Engineer: An arginine on one helix of the toxin ParE1/3/4, from Alphaproteobacteria, meets a pair of aspartates on our nanobody. Both chains are numbered sequentially, without an antibody scheme.

The target is: MKLRYSRGALADLEEIFSYIARDNPRAAARLVERIERVSSLIADQPYIGMVTRNARVRRFPIGNYLIVYEIDVDEVIIQYVRHGARRRPWEGER

The starting nanobody is: QVQLVETGGGLVQPGGSLRLSCTASGFTLGNDLMTWYRQAPGKQRELVAVIILDDSTTNYTDSVRGRFTISRDNTKNMVYLQMNSLKPEDTAVYYCNVYGDDSWGQGTQVTVSS

Backbone model:
């Protein structure tokens, strides 16, 4: 299937990268590369993720993060990337 | 070039267990996504399980979640698939593969039959 990132997912990735890269740019790059590889696997095998209440939305964990994606007719859409805990670490001031 | 050898298949009764092994040859598994696929007669090869070697995170297709466990051996260049509560619909040739690699092993046959 085709792979697409939503505007929200791109913003999530930029925020996660910037947060980690302050102290460890190599770890930030490795995480983004890992998310990209997993997203490609999801596009090839969309039903590998965990089901949600929405039949078209699935989740795929990566370490402490969670890829949330939607399966549409001809594409997989990465909707957002969230921290697996109750709130994202970079959202602590909100 | 990746060389992977699958072993551990066999004939079991429904409800039985098997442990499949995937041995990597000629390279060290690093930051790869390691996968198990299966192919039943007349069907397309389907992904069963994935392990992210960087952090050991695992995921499974719905039909095997809770019954199958993918894991790695830190001291050997090996990945495993523990298969519990086997059903006739799990009958297939099972393949391990590094995601993105076009090289496939011969696979290992699993047959679940009463």
């Amino acid at each position: 299937m085709k792979l697409r990132y939503s505007r929200g997912a791109l913003a999530d990735l930029e925020e996660i990268f910037s947060y980690i890269a302050r102290d460890n740019p190599r770890a930030a790059a490795r995480l983004v590369e890992r998310i990209e590889r997993v997203s490609s696997l999801i596009a090839d095998q969309p039903y590998i993720g965990m089901v949600t209440r929405n039949a078209r939305v699935r989740r795929f964990p990566i370490g402490n993060y969670l890829i949330v994606y939607e399966i549409d007719v001809d594409e997989v859409i990465i909707q957002y990337v969230r921290h697996g805990a109750r709130r994202r670490p970079w959202e602590g001031e909100r | 070039q990746v060389q992977l050898v699958e072993t551990g298949g066999g004939l079991v009764q429904p409800g039985g267990s098997l442990r499949l092994s995937c041995t990597a040859s000629g390279f060290t598994l690093g930051n790869d996504l390691m996968t198990w696929y299966r192919q039943a007669p007349g069907k397309q090869r389907e992904l069963v399980a994935v392990i992210i070697l960087d952090d050991s995170t695992t995921n499974y297709t719905d039909s095997v979640r809770g019954r199958f466990t993918i894991s790695r051996d830190n001291t050997k260049n090996m990945v495993y698939l523990q298969m519990n509560s086997l059903k006739p619909e799990d009958t297939a040739v099972y393949y391990c593969n590094v995601y993105g690699d076009d090289s496939w092993g011969q696979g290992t046959q699993v047959t679940v039959s009463s």

Analyst: That arginine is the target's Arg34. Its helix continues through Arg37, Val38 and Leu41, beside a strand carrying Phe60, Pro61 and Ile62. Every structure and binding outcome here comes from computation rather than experiment.

Engineer: Binder Asp55 in CDR2 forms a salt bridge with target Arg34 and a hydrogen bond to the Gly63 backbone. What do you expect from Asp55Pro, relative to the start?

Analyst: Binding is likely impaired. Proline touches target Leu31, Arg34, Ile62 and Gly63, but that probably doesn't repay the lost polar bonds. The start remains the running best.

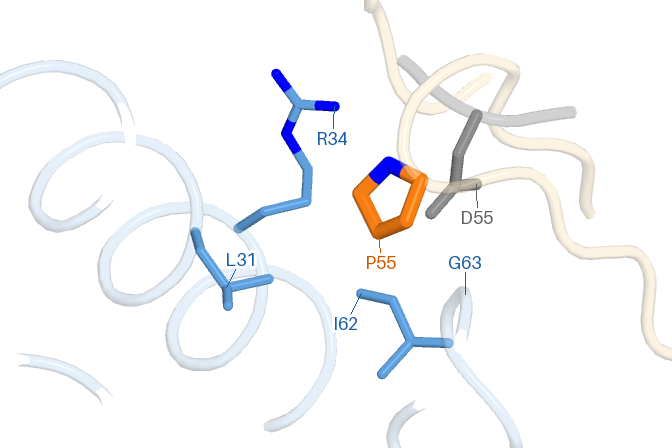
Asp55Pro beside target Leu31, Arg34, Ile62 and Gly63, with the old side chain gray, the new one orange and the target blue. The close-ups each come from a single predicted structure, whose polar contacts are dashed; the discussion ignores those that don't recur across predictions.

Engineer: Binder Thr57, also in CDR2, rests against target Pro61 and hydrogen-bonds to the Gly63 backbone. What's the verdict on Thr57Ile?

Analyst: Unfavorable, with much weaker predicted binding. Isoleucine contacts target Pro61, Ile62 and Gly63, but has no hydroxyl. The hydrogen bond disappears, which likely matters more than the added nonpolar contact.

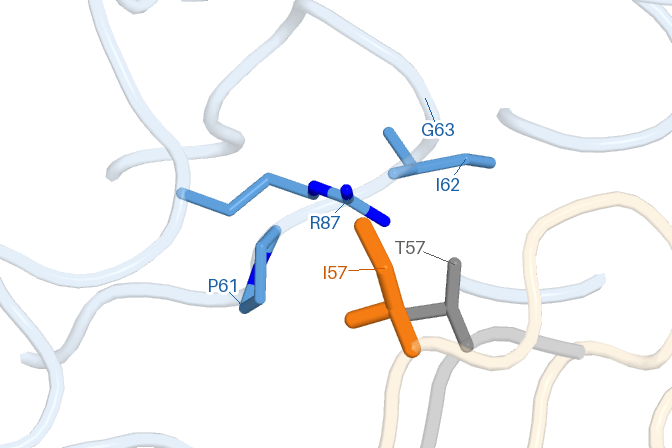
Thr57Ile with target Pro61, Ile62, Gly63 and Arg87.

Engineer: Back to binder Asp55 and its bonds to target Arg34 and Gly63. Does Asp55Ser improve binding, or is it a liability?

Analyst: It's a predicted liability. Serine only grazes those residues, and binder Asp54 loses its salt bridge to target Arg37. A short, neutral side chain apparently offers little in place of the charge.

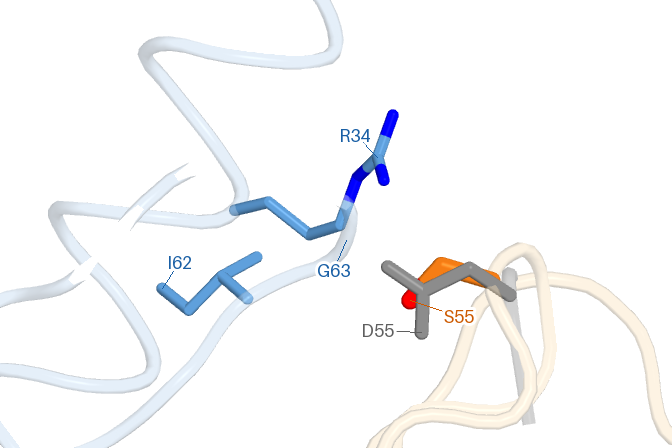
Asp55Ser with target Arg34, Ile62 and Gly63.

Engineer: Does Asp55Tyr, replacing that same salt-bridging aspartate, outperform the running best?

Analyst: Yes, it's predicted to. Tyrosine lies against target Leu31, Arg34, Ile62 and Gly63 and hydrogen-bonds to the Leu31 backbone. Covering that patch with a broad ring seems worth more than the salt bridge. This mutant becomes the running best.

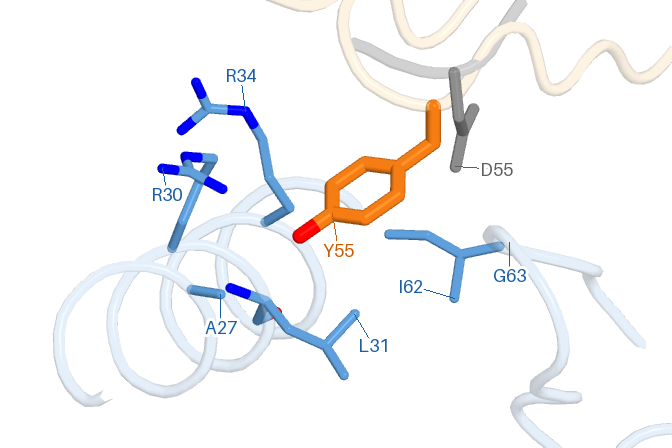
Asp55Tyr with target Ala27, Arg30, Leu31, Arg34, Ile62 and Gly63.

Engineer: In that design, binder Asp32 in CDR1 has a salt bridge to target Arg37. Which way does Asp32Glu shift affinity?

Analyst: Upward; affinity likely rises. Yet glutamate scarcely reaches Arg37. Binder Asn31 regains a backbone hydrogen bond to that arginine, while binder Tyr99 trades one for looser contact, so the contacts don't clearly explain the gain. Glu32 joins Tyr55 in the running best.

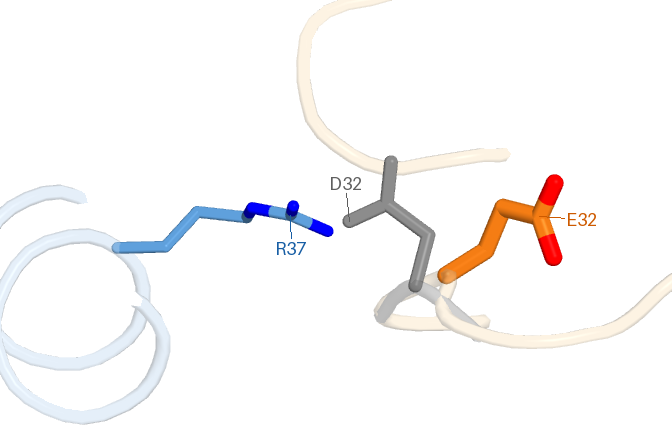
Asp32Glu with target Arg37.

Engineer: Binder Thr57 now touches target Pro61 and Ile62 and still bonds to Gly63. Is the Thr57Ser mutant worse than the running best?

Analyst: No, it's predicted to be better. Serine keeps the hydrogen bond to the Gly63 backbone and gives up the other contacts. Dropping the methyl may let the hydroxyl settle more comfortably. Ser57 is carried forward with Glu32 and Tyr55.

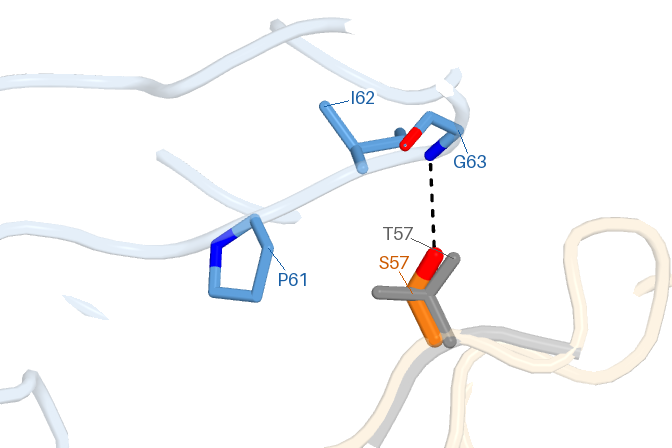
Thr57Ser with target Pro61, Ile62 and Gly63.

Engineer: Binder Tyr55 covers target Leu31, Arg34, Ile62 and Gly63. What's the expected outcome of Tyr55Ala?

Analyst: Binding is likely much impaired. Alanine makes no lasting contact with the target, and binder Asn31 also lets go of Arg34. A methyl is presumably too small to span the patch.

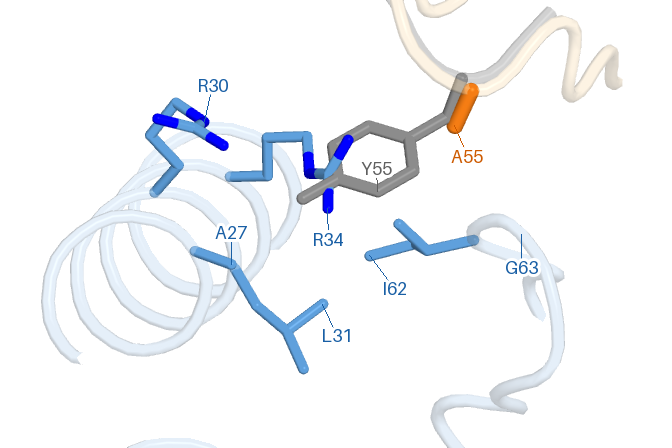
Tyr55Ala with target Ala27, Arg30, Leu31, Arg34, Ile62 and Gly63.

Engineer: Binder Tyr55 also hydrogen-bonds to the target's Leu31 backbone. What's your verdict on Tyr55Phe?

Analyst: Neutral, with predicted binding about unchanged. Phenylalanine loses that bond but covers the same residues, plus target Arg30. That suggests the ring does most of the work. The running best keeps tyrosine.

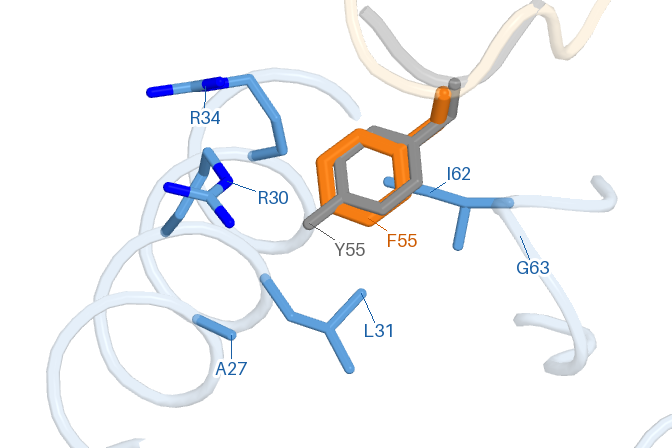
Tyr55Phe with target Ala27, Arg30, Leu31, Arg34, Ile62 and Gly63.

Engineer: Binder Leu33 in CDR1 nestles against target Arg37, Val38 and Leu41. Is Leu33Asp an improvement or a liability?

Analyst: A severe liability, by prediction. The mutant has no reliably modelled binding arrangement, so there are no new contacts to read. Burying a carboxylate against valine and leucine would plausibly be costly, even with an arginine nearby.

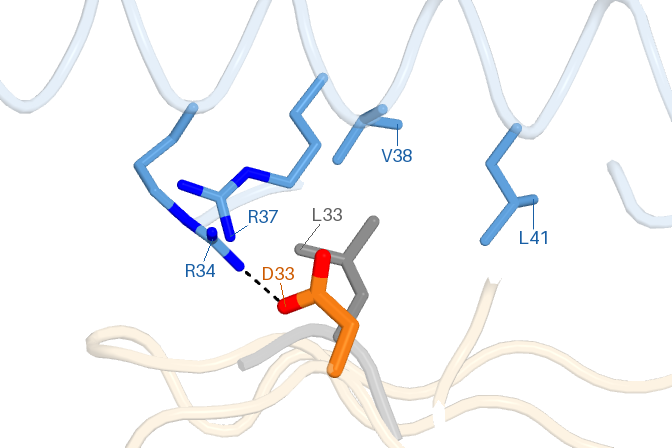
Leu33Asp with target Arg34, Arg37, Val38 and Leu41.

Engineer: Binder Ser57 holds its hydrogen bond to the target's Gly63 backbone. Does Ser57Val outperform the running best?

Analyst: No, it's predicted to underperform badly. Valine touches target Pro61 and Ile62, but the bond is gone. Like isoleucine, it is branched and nonpolar where a small hydrogen-bond donor seems to be needed.

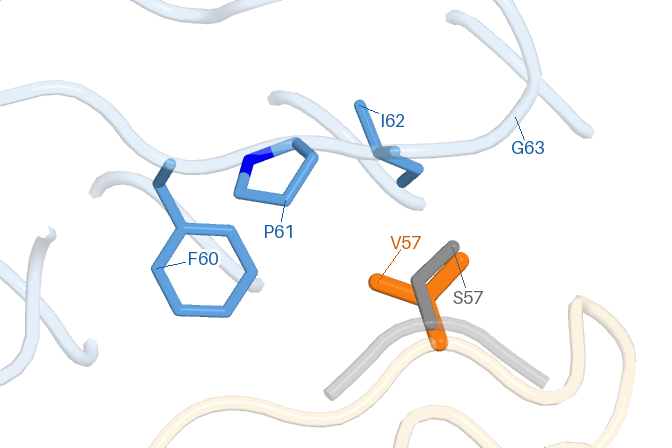
Ser57Val with target Phe60, Pro61, Ile62 and Gly63.

Engineer: Binder Asn59 in CDR2 contacts target Ile48, Gly49 and Phe60 and hydrogen-bonds to the Arg59 backbone. Where does Asn59Trp take affinity?

Analyst: Downward; affinity likely drops sharply. Tryptophan bonds to the target's Ile48 backbone and touches Phe60, but binder Leu47, Val50 and Ile52 lose contact with target Ile48, Phe60 and Ile62, respectively. Its bulk probably pries the neighboring surfaces apart.

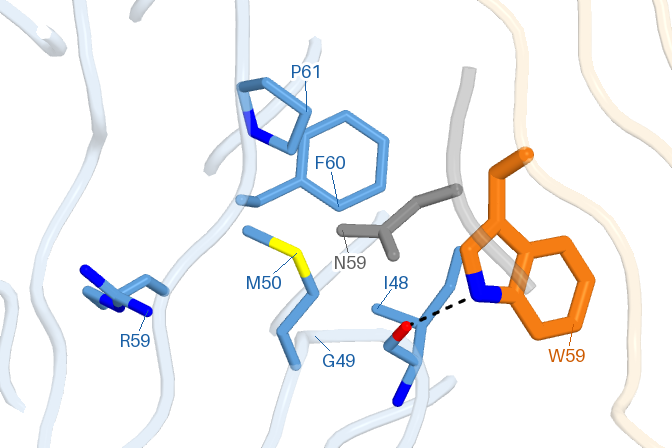
Asn59Trp with target Ile48, Gly49, Met50, Arg59, Phe60 and Pro61.

Engineer: Return to binder Leu33, against target Arg37, Val38 and Leu41. Is Leu33Tyr worse than the running best?

Analyst: Yes, far worse in the predictions. Tyrosine keeps Arg37 and Val38 and reaches target Arg34, bonding to its backbone, but leaves Leu41. Binder Asn31 loses its own bond to Arg34. The spot seems to suit a compact aliphatic side chain.

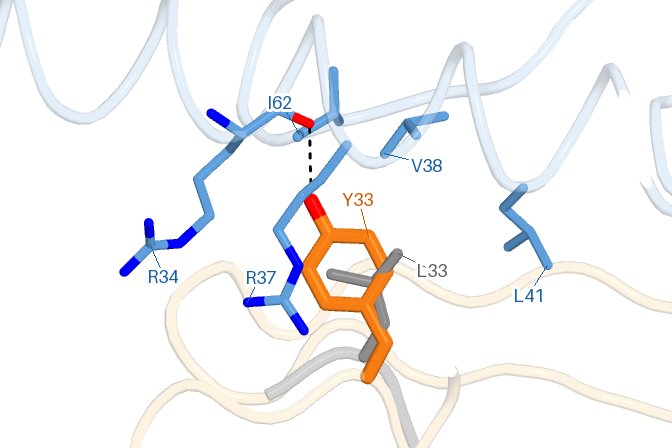
Leu33Tyr with target Arg34, Arg37, Val38, Leu41 and Ile62.

Engineer: Binder Tyr55 lies across target Leu31, Arg34, Ile62 and Gly63. How should Tyr55Glu compare with the running best?

Analyst: Binding is likely greatly impaired. Glutamate forms a salt bridge with Arg34 and touches Ile62 and Gly63, but abandons Leu31, and binder Asn31 loses hold of Arg34. Charge again appears a poor substitute for the ring.

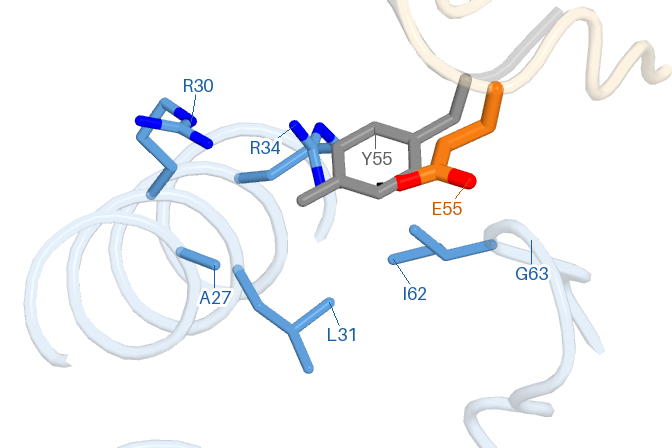
Tyr55Glu with target Ala27, Arg30, Leu31, Arg34, Ile62 and Gly63.

Engineer: Next door, binder Asp54 leans on target Arg34 and forms a salt bridge with it. What's the verdict on Asp54Asn?

Analyst: Unfavorable, with far weaker computed binding. Asparagine finds no stable contact on the target. Since it is nearly the same size as aspartate, the missing negative charge is the likely cause.

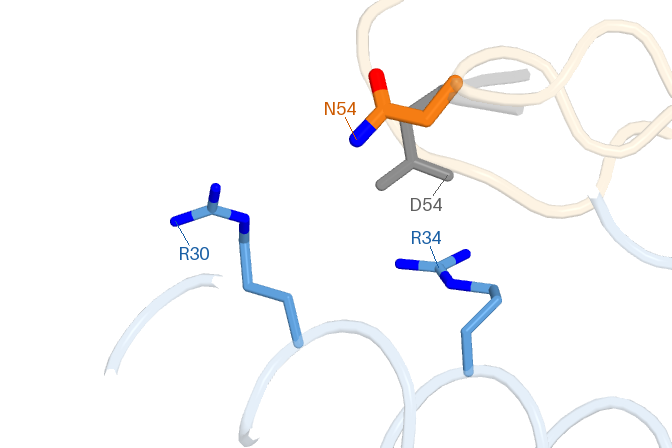
Asp54Asn with target Arg30 and Arg34.

Engineer: And does Asp54Ile, at that same contact with target Arg34, help or hurt?

Analyst: It's predicted to hurt greatly. Isoleucine only brushes Arg34, and binder Asn31 loses its backbone bond to target Arg37. A nonpolar side chain apparently can't stand in for this charge pair either.

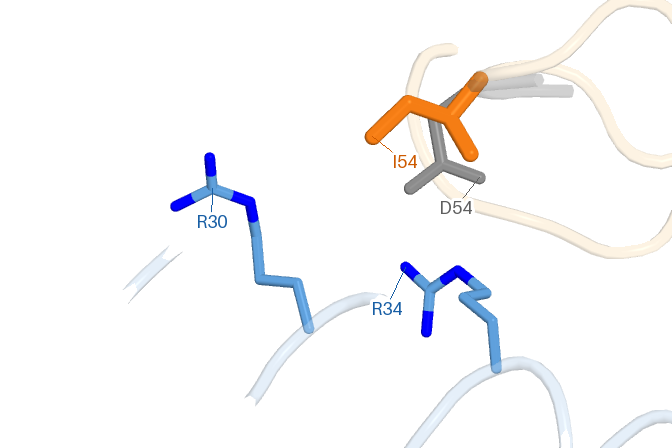
Asp54Ile with target Arg30 and Arg34.

Engineer: Binder Asn59 sits against target Ile48, Gly49 and Phe60, bonded to the Arg59 backbone. Does Asn59Gln outperform the running best?

Analyst: No, they're predicted to perform alike. Glutamine keeps Ile48, Gly49 and Phe60 without the hydrogen bond, so a slim fit may matter more than that bond. Asparagine stays.

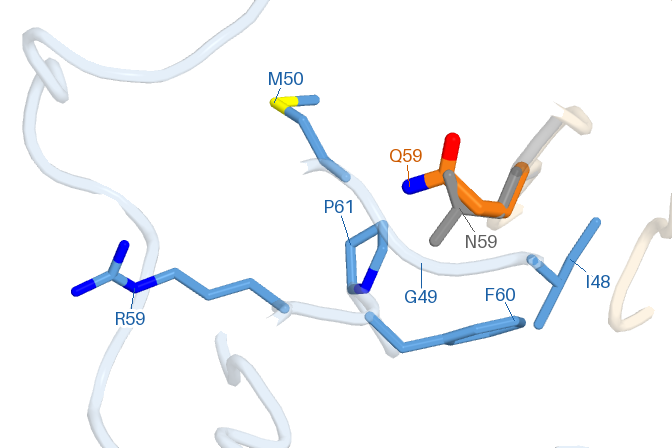
Asn59Gln with target Ile48, Gly49, Met50, Arg59, Phe60 and Pro61.

Engineer: From those same contacts of binder Asn59, which way does Asn59Tyr move affinity?

Analyst: Downward, with a large predicted drop. Tyrosine touches target Ile48 and Phe60 but loses Gly49 and the Arg59 bond. Binder Val50 also parts from target Phe60, and binder Leu33 from target Leu41. As with tryptophan, the ring probably crowds the interface.

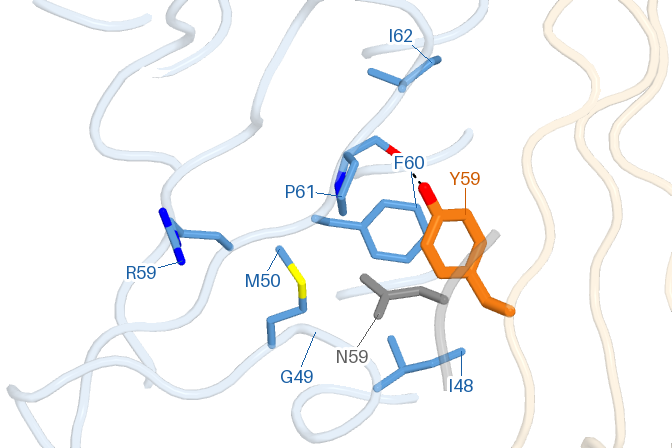
Asn59Tyr with target Ile48, Gly49, Met50, Arg59, Phe60, Pro61 and Ile62.

Engineer: Binder Tyr99 in CDR3 touches target Arg37, Ser40, Leu41 and Asp44, hydrogen-bonding to Asp44 and to the backbone of Ser40 and Leu41. Is Tyr99Phe worse than the running best?

Analyst: No, it's predicted to be about equivalent. Phenylalanine retains only its contact with Ser40 and Leu41. The hydrogen bonds may add little overall, perhaps because water serves those groups about as well. Tyrosine stays.

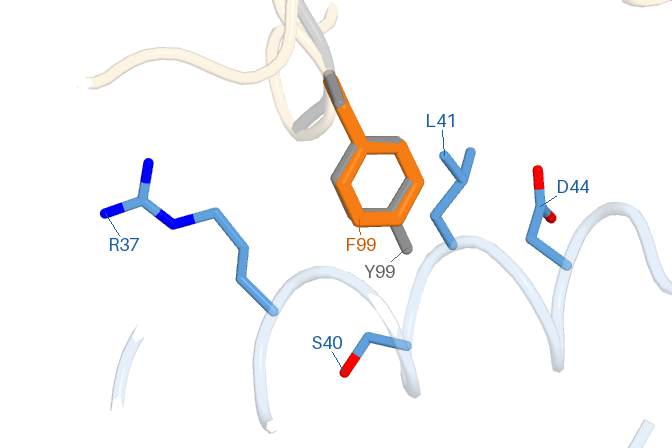
Tyr99Phe with target Arg37, Ser40, Leu41 and Asp44.

Engineer: Which design comes out best overall?

Analyst: The one with Asp32Glu+Asp55Tyr+Thr57Ser. It's predicted to bind far better than the start, with a confidently modelled interface.

Its sequence is: QVQLVETGGGLVQPGGSLRLSCTASGFTLGNELMTWYRQAPGKQRELVAVIILDYSSTNYTDSVRGRFTISRDNTKNMVYLQMNSLKPEDTAVYYCNVYGDDSWGQGTQVTVSS

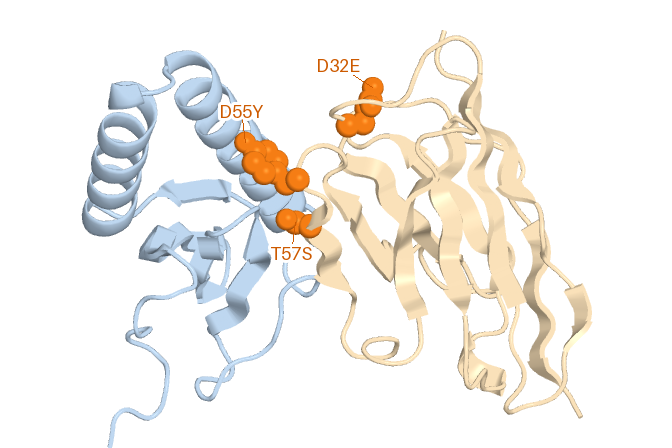
The whole final complex, target pale blue and binder pale orange, with the side chains that differ from the start as orange spheres.

Engineer: So what does this target want from a binder?

Analyst: The predictions favor a closely fitted nonpolar center with well-placed polar groups around it. Binder Leu33, Leu47, Val50 and Ile52 cover target Val38, Leu41, Ile48, Phe60 and Ile62, though of these only Leu33 is tested by swaps. Around target Arg34, they favor a negative charge at binder position 54 and an aromatic ring at 55, either tyrosine or phenylalanine.

Elsewhere on the binder, they favor a small hydroxyl at 57 for the target's Gly63 backbone and a slim amide at 59. Either of those rings serves at 99, and glutamate beats aspartate at 32 for unclear reasons. The predictions argue against aspartate or tyrosine at 33, losing the charge at 54, small or acidic side chains at 55, branched nonpolar ones at 57, and bulky aromatics at 59.